# Mutating a minibinder against an oyster LRAT domain-containing protein

Target, an LRAT domain-containing protein from Ostreidae: MINTFLLTIGCVVVLLSGQTSAWLLEKSHSQCHGGKPYYFGTTDLLCKLGRRSVRAPSRFSLGLSHGWILFDGEYFEWGVSGDSYHYGSTLTDADHCKTVRESQPAGYSQLDRACIEKCARSYKGRYGAYHLLTNNCHDFANRISEVLCNHTQCPGWCH

Starting minibinder, 63 residues: NYSDAEVSAIVSAILKAQAEAIVNNFTGSEREKLKSALLKSVDEYSEYLSDEDYNYLVDKLES

The predicted pose of the binder on its target:
């Protein structure tokens, strides 16, 4: 039951981003004020898998998407090549795959990119190996959003 | 580079998980809207699904 709920919760968040994120954005606005804005975005997942596609789906649509965070001038991704993280000024595969960044900030953070770089590097140690259903790129983005929104100092697991 | 089999496995796993999440966590008109939306995705991605997986998803979402 618990493993089924964790699997379902991970997939529900990805699948229902449009409805859930609108509700969460209203709640997050009350909880993460001040500092630098951060944004959710997506890359077309089929394109990243080497197949043709014509658009990046919204993380709120029931399409296949690769989720990421833009914060403090850097993109943060996980699951780019299995258990690997990526961060930097450009997104992986953005030169040939469609991407979309959400127009409104998901929230604001008093942290800096150096902290989130540490979080990306420490992520596998904290949350385990990549799993398409239980620990995917959207789970990473959502957990980074929680860090950005809920902390004024870099969490201790981000080292 | 992902093989056709790897791509099919990924597409199938994601859509099955989304179908399971809808059926298990939503009710009423909201669930029916989500089922309908996911059926469109199943059709859009059907070339990456085996006949078995396609039929399973359609059966689950039209129930």
């Amino acid at each position: 039951m618990i493993n089924t709920f964790l699997l379902t919760i991970g997939c529900v968040v990805v699948l229902l981003s449009g409805q859930t994120s609108a509700w969460l954005l209203e709640k997050s606005h009350s909880q993460c004020h001040g500092g630098k804005p951060y944004y959710f975005g997506t890359t077309d997942l089929l394109c990243k898998l080497g197949r043709r596609s014509v658009r990046a789906p919204s993380r709120f649509s029931l399409g296949l998407s690769h989720g990421w965070i833009l914060f403090d001038g850097e993109y943060f991704e996980w699951g780019v090549s299995g258990d690997s993280y990526h961060y930097g000024s450009t997104l992986t595969d953005a030169d040939h795959c469609k991407t979309v960044r959400e127009s409104q900030p998901a929230g604001y953070s008093q942290l800096d990119r150096a902290c989130i770089e540490k979080c990306a590097r420490s992520y596998k140690g904290r949350y385990g190996a990549y799993h398409l259903l239980t620990n995917n790129c959207h789970d990473f983005a959502n957990r980074i959003s929680e860090v950005l929104c809920n902390h004024t100092q870099c969490p201790g697991w981000c080292h | 580079n992902y093989s056709d089999a790897e791509v099919s496995a990924i597409v199938s796993a994601i859509l099955k998980a989304q179908a399971e999440a809808i059926v298990n966590n939503f009710t009423g008109s909201e669930r029916e809207k989500l089922k309908s939306a996911l059926l469109k995705s199943v059709d859009e991605y059907s070339e990456y699904l085996s006949d078995e997986d396609y039929n399973y998803l359609v059966d689950k979402l039209e129930s």

The site combined leucine-rich surfaces with charged loop residues. Target Leu46 and Leu49 sat in a helix, followed by loops carrying Arg51, Arg55, Leu62, Gly63 and Leu64. The binder met them with its N-terminus, its first two helices and the loop after helix 2.

Nothing here was measured at the bench: all structures and outcomes were computed. Each mutant was made from, and compared with, the best design at that point, called the parent.

## 1. F26L

Binder Phe26, in the loop between helices 1 and 2, had no consistent contact with the target. With leucine there, computed binding stayed about level. Leu26 reached target Leu24, and binder Ala21 met target Leu16, but these new contacts brought no clear benefit. The mutation was not kept.

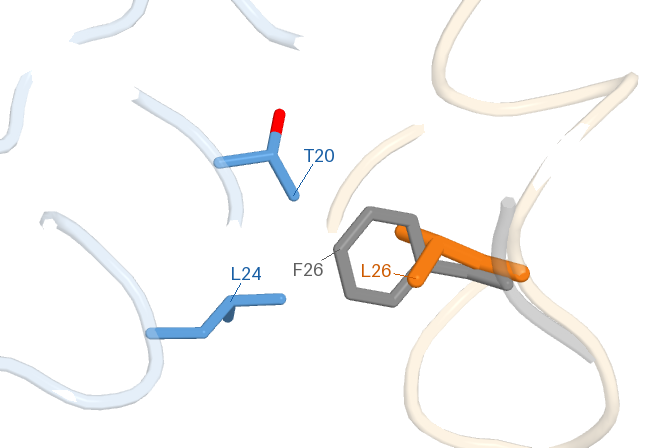
F26L near target Thr20 and Leu24, with the old binder overlaid on the new pose, the old side chain gray, the new one orange and target residues blue. Only one of the repeated predictions is pictured each time, with dashes for its possible hydrogen bonds; the description keeps to bonds found in a majority of the models.

## 2. I22Y

In helix 1, binder Ile22 rested against target Leu15. The tyrosine mutant roughly tied with the parent in the prediction and was set aside. The pose shifted and Tyr22 found no lasting partner, suggesting that the original hydrophobic contact contributed little.

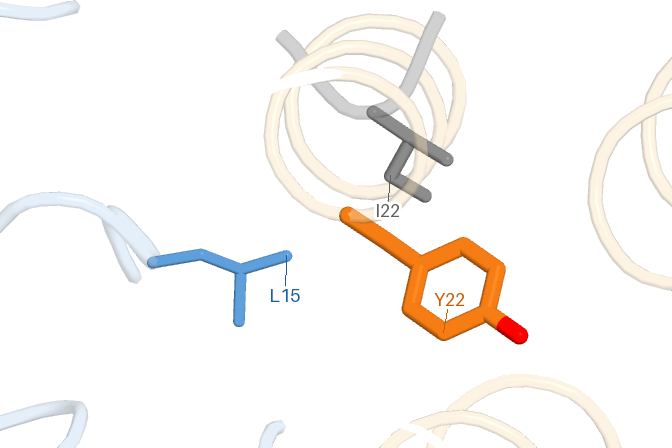
I22Y beside target Leu15.

## 3. S41V

Binder Ser41, in helix 2, hydrogen-bonded to the backbone of target Leu62. Predicted binding was stronger with valine, and this mutant became the parent.

Val41 made nonpolar contact with Leu62 in a shifted pose. Binder Tyr45 also reached target Val54, binder Glu47 formed a salt bridge with target Arg52, and binder Tyr48 hydrogen-bonded to that arginine's backbone. A compact hydrophobic group probably suited the leucine better than a hydroxyl, which is costly to remove from water, although the other new contacts may have helped.

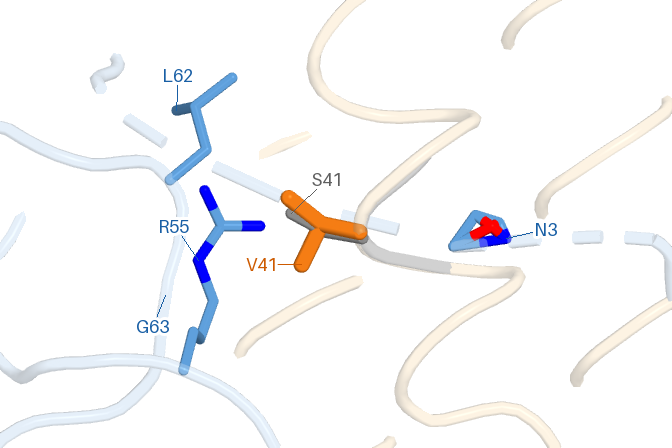
S41V with target Asn3, Arg55, Leu62 and Gly63, the old binder superimposed on the new pose.

## 4. A21G

Ala21, in binder helix 1, had no regular partner on the target. Glycine made little difference to computed binding, so the parent stayed. Gly21 was likewise unengaged, while a change of pose brought binder Ile14 against target Cys11 without evident gain.

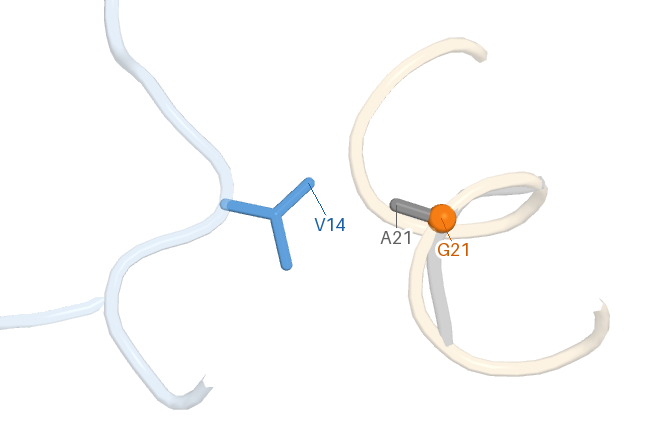
A21G near target Val14, with the old binder overlaid on the new pose.

## 5. Y48R

From the loop after helix 2, binder Tyr48 lay against target Leu46 and Arg51 and hydrogen-bonded to the backbone of target Arg52. The arginine mutant came out behind in the prediction and was dropped.

Arg48 still touched target Arg51, but this put like charges close together. The pose moved, and the binder lost both Tyr45's hydrogen bond to the target Leu64 backbone and Glu47's salt bridge to target Arg52. Repulsion and the loss of aromatic packing were plausible causes.

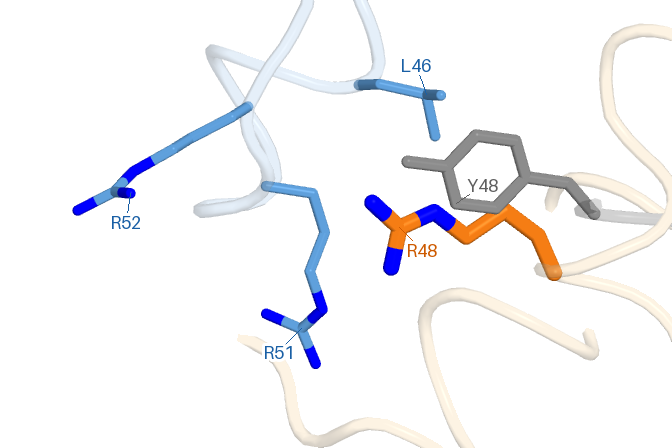
Y48R among target Leu46, Arg51 and Arg52.

## 6. V41I and Y48I

Binder Val41 contacted target Leu62, while binder Tyr48 engaged target Leu46, Arg51 and Arg52. With isoleucine at both positions, computed binding went down, and the parent was retained.

Ile41 still reached target Leu62, but Ile48 held only target Leu46. In the altered pose, binder Tyr45 lost target Val54 and its hydrogen bond to target Leu64. Removing the ring and hydroxyl at position 48 may have been the cost, though extra bulk at 41 could also have contributed.

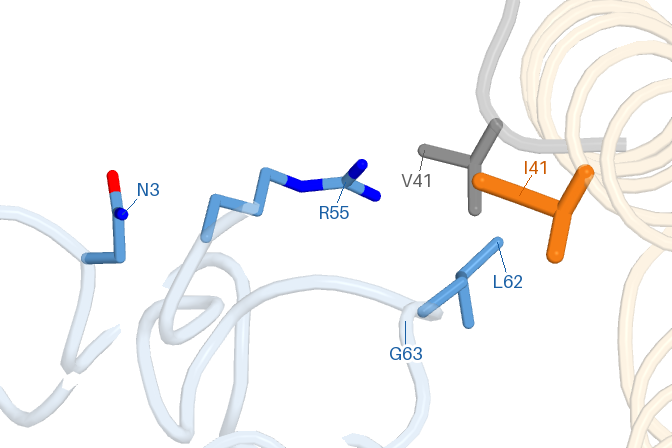
V41I with target Asn3, Arg55, Leu62 and Gly63.

## 7. I10Q and D43R

Binder Ile10, in helix 1, sat against target Leu49 and Leu132; binder Asp43, in helix 2, had no stable contact. The predicted effect of the pair was negative, and neither was kept. The pose shifted, with Gln10 beside the same leucines and Arg43 unengaged. A polar amide in that greasy patch was the likelier problem, but the charge reversal was not tested separately.

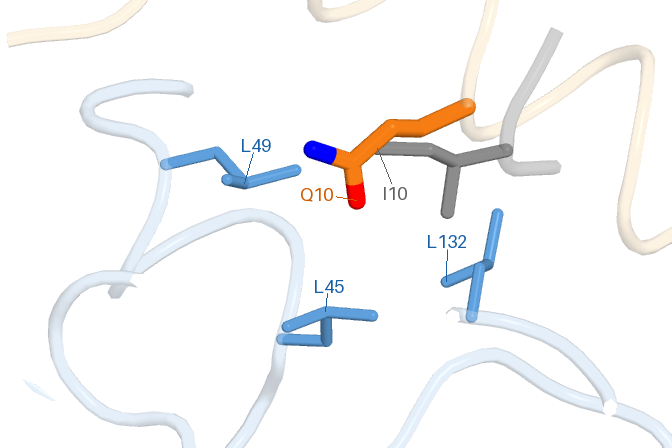
I10Q next to target Leu45, Leu49 and Leu132.

## 8. E20S and A21Y

Neither Glu20 nor Ala21 in binder helix 1 consistently touched the target. Predicted binding was essentially unchanged in the double mutant, and the parent stood. Tyr21 reached target Leu16 as the pose adjusted, while Ser20 stayed free. Added hydrophobic contact did not translate into a net gain.

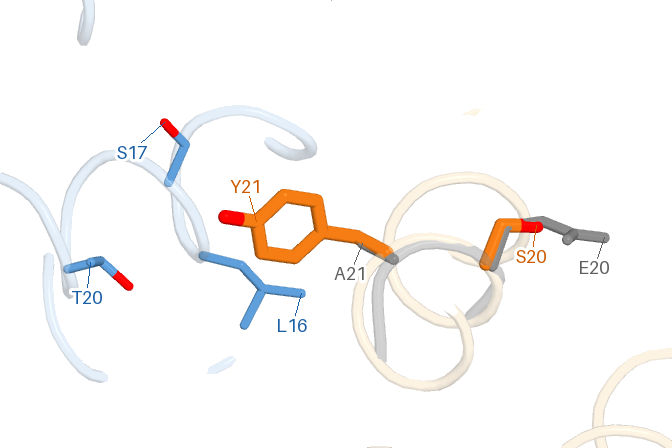
A21Y and E20S near target Leu16, Ser17 and Thr20, with the old binder overlaid on the new pose.

## 9. V41K and D51E

Binder Val41 leaned on target Leu62, whereas Asp51 in binder helix 3 had no regular partner. This mutant had weaker predicted binding and was discarded.

Lys41 kept the leucine contact but brought positive charge close to target Arg55. The pose changed, separating binder Tyr45 from target Val54 and binder Glu47 from target Arg52. Since Glu51 remained unengaged, repulsion at position 41 seemed the more likely explanation.

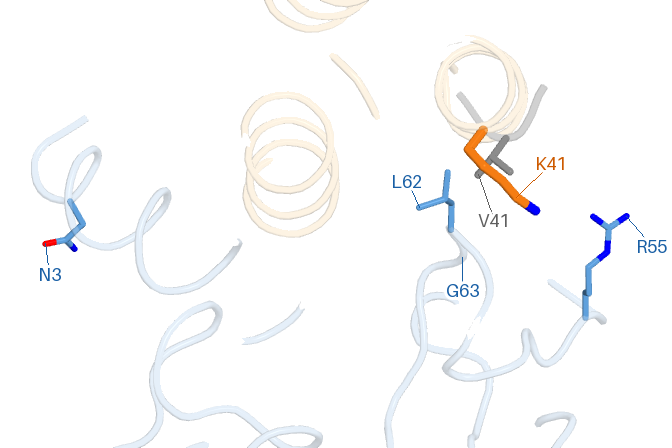
V41K alongside target Asn3, Arg55, Leu62 and Gly63.

## 10. L49G

The binder's own Leu49, in the loop after helix 2, made no persistent target contact. Computed binding fell sharply with glycine, which was rejected. The prediction could no longer place the binder reliably. Interface contacts did not explain this; the leucine may have supported the binder's fold or steadied neighboring Tyr48, something flexible glycine would do poorly.

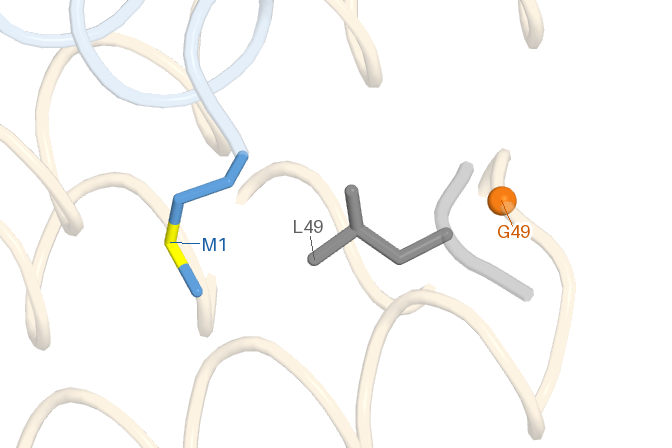
L49G shown with target Met1.

## 11. V7M

Val7, early in binder helix 1, lay against target Arg51. The methionine mutant came out far behind in the prediction and was not carried forward. No dependable bound arrangement emerged, so there were no new contacts to interpret. The longer side chain may not have fitted a space suited to short, branched valine.

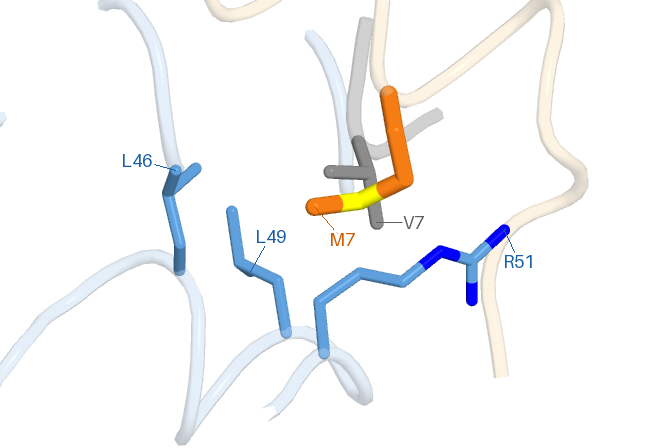
V7M with target Leu46, Leu49 and Arg51.

## 12. Q18K

Binder Gln18, in helix 1, only grazed target Leu16 and Gly63. Lysine made predicted binding much stronger, giving a new parent that carried S41V and Q18K.

Lys18 settled against target Leu62, and the shifted pose brought binder Leu15 onto target Leu64. The contacts with target Val54 and Arg52 that had appeared with S41V were lost, so they were apparently dispensable in this pose. Lysine's methylene chain can lie along a leucine while its charged tip stays in water, which may have improved the fit to this loop.

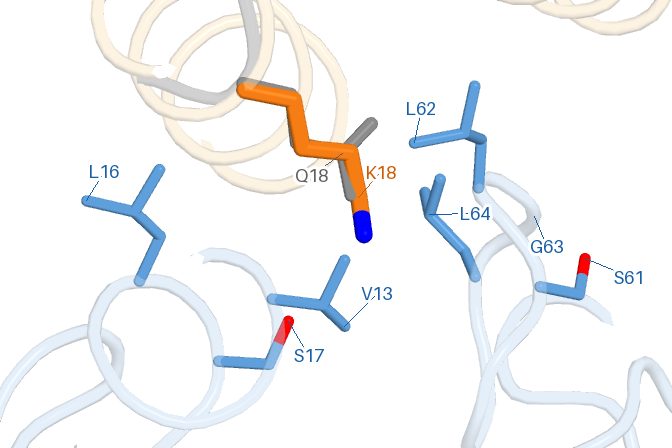
Q18K with target Val13, Leu16, Ser17 and Ser61 through Leu64, the old binder superimposed on the new pose.

## 13. E30Y and E44F

In binder helix 2, Glu30 had no lasting contact and Glu44 formed a salt bridge with target Arg55. The predicted effect of the two aromatics was about neutral, and they were not adopted. Tyr30 brushed target Ile9, while Phe44 found no partner. The salt bridge probably contributed little, unless the other mutation masked its loss.

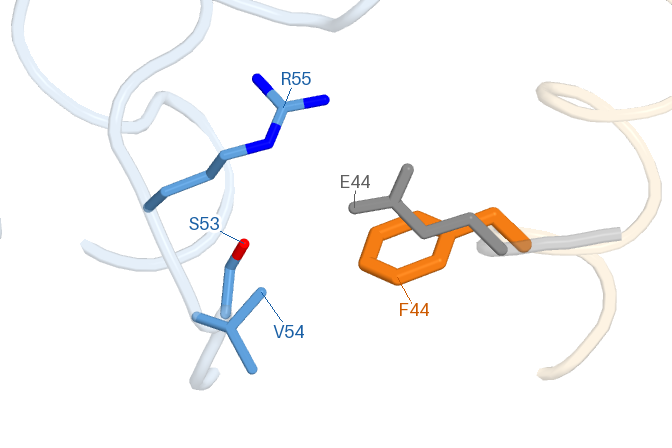
E44F near target Ser53, Val54 and Arg55.

## 14. K18F

Binder Lys18 lay along target Leu62. Computed binding went down with phenylalanine, so lysine stayed. Phe18 touched the same leucine, and the contacts alone therefore did not explain the difference. With both glutamine and phenylalanine trailing, lysine's combination of reach, flexibility and charge seemed more useful than hydrophobicity alone.

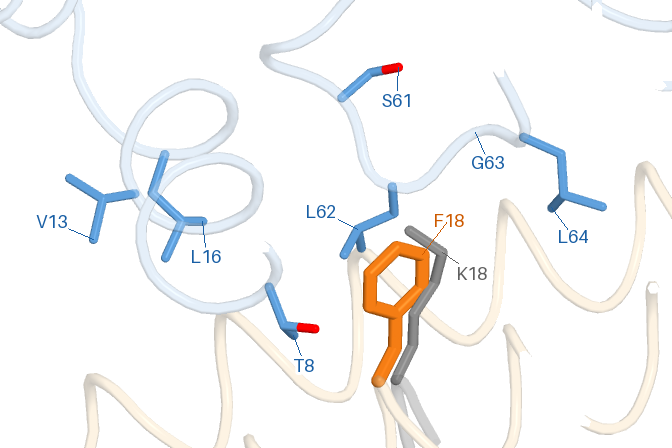
K18F with target Thr8, Val13, Leu16 and Ser61 through Leu64.

## 15. A37E and E62R

Binder Ala37, in helix 2, made glancing contact with target Leu62; binder Glu62, in helix 3, had no regular partner. The double mutant came out ahead in the prediction and became the parent. Glu37 still only skimmed the leucine and Arg62 remained unengaged, leaving the gain unexplained by contacts. Helix stability or longer-range electrostatics may have mattered, and neither mutation could be credited alone.

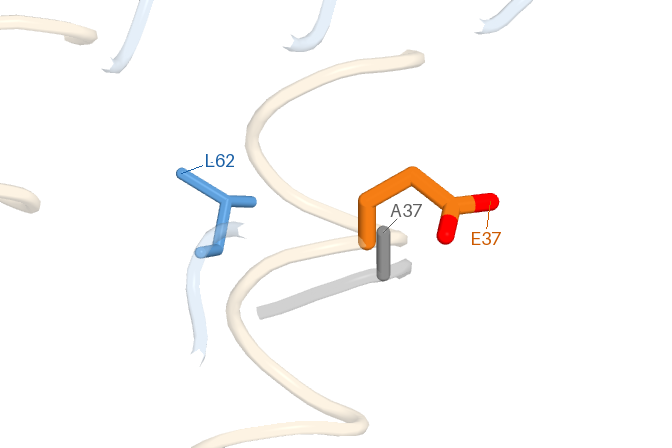
A37E beside target Leu62.

## 16. F26Y

In this parent, binder loop residue Phe26 rested on target Val12. Adding a hydroxyl left computed binding about where it was, and phenylalanine was retained. Tyr26 had no consistent contact in the shifted pose, and binder Ala17 lost target Leu133. As with F26L, the position appeared tolerant.

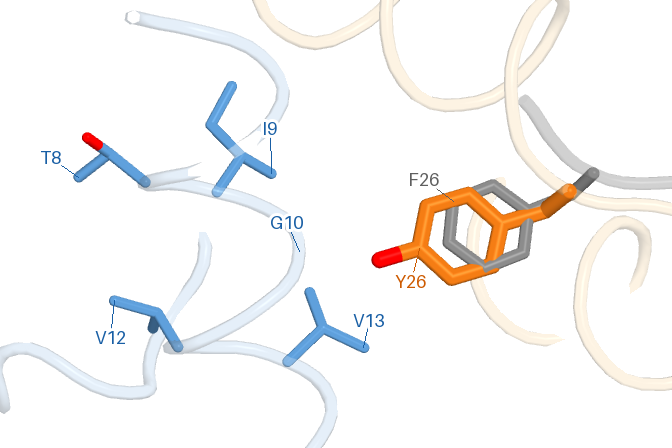
F26Y near target Thr8, Ile9, Gly10, Val12 and Val13.

## 17. V7A and L38Y

Binder Val7 contacted target Leu49 and Arg51, and Leu38 in binder helix 2 contacted target Leu62. Predicted binding was far weaker for this pair, which was dropped.

Ala7 kept target Arg51 but lost target Leu49, while Tyr38 stayed on target Leu62. The new pose even added hydrogen bonds from binder Lys18 and Tyr48 to the backbones of target Gly63 and Arg52, respectively, and returned binder Tyr45 to target Val54. Taken with V7M, the result suggested that position 7 needed valine's size, although the bulky Tyr38 could have been responsible too.

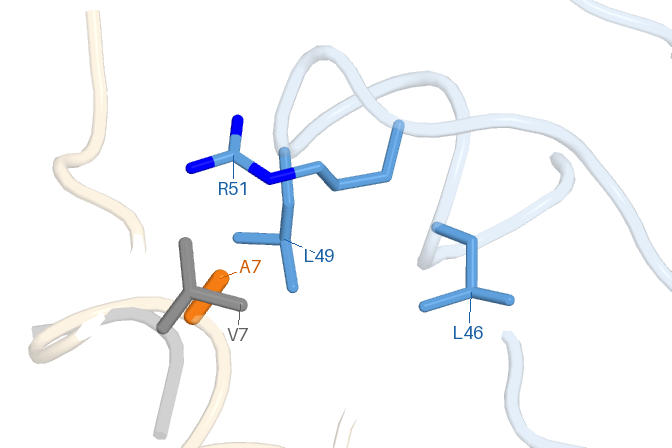
V7A among target Leu46, Leu49 and Arg51.

## 18. D4H

Binder Asp4, at the start of helix 1, formed a salt bridge with target Arg51. Histidine had a negative predicted effect and was not kept. The pose moved, and His4 made only marginal contact with the arginine. Being mostly uncharged at neutral pH, histidine presumably could not replace the carboxylate's attraction.

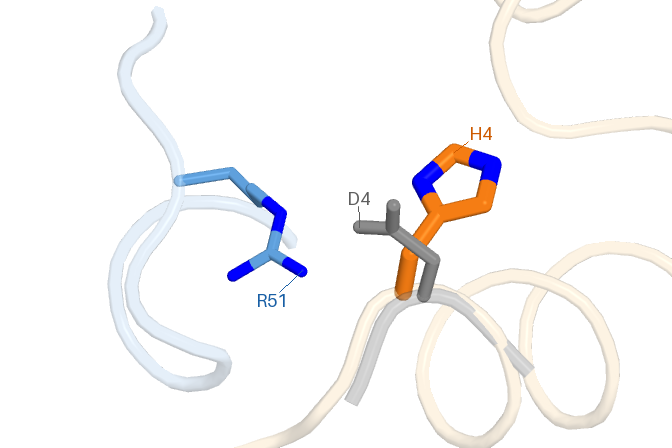
D4H beside target Arg51, with the old binder overlaid on the new pose.

## The best design and what the target wants

The best design came from mutant 15 and carried Q18K, A37E, S41V and E62R. Its predicted binding was far stronger than the starting design's, and its interface was modelled with confidence.

Final sequence: NYSDAEVSAIVSAILKAKAEAIVNNFTGSEREKLKSELLKVVDEYSEYLSDEDYNYLVDKLRS

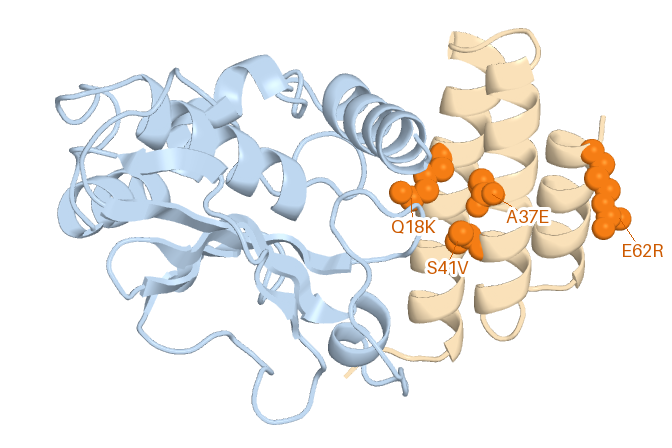
The final complex, with the target pale blue, the binder pale orange and the side chains changed by Q18K, A37E, S41V and E62R as orange spheres.

The predictions favored nonpolar coverage of the target's Leu62 to Leu64 loop. Binder Lys18, Leu38 and Val41 gathered around target Leu62, with lysine at 18 and valine at 41 each supported by a single mutation. Binder Val11, Ile14, Leu15 and Tyr45 covered target Leu64, and the tyrosine also hydrogen-bonded to its backbone, though these positions were never varied.

Around target Leu46, Leu49 and Arg51, the predictions favored an acid at binder position 4, a short branched side chain at 7, a hydrophobic one at 10 and tyrosine at 48. The evidence for position 10 came only from a double mutant. Binder positions 21, 22 and 26 tolerated the substitutions tried.

By the same predictions, the things to avoid were positive charge close to target Arg51 and probably Arg55, resizing binder Val7, phenylalanine at 18, and glycine in place of binder Leu49, which mattered despite having no consistent contact with the target.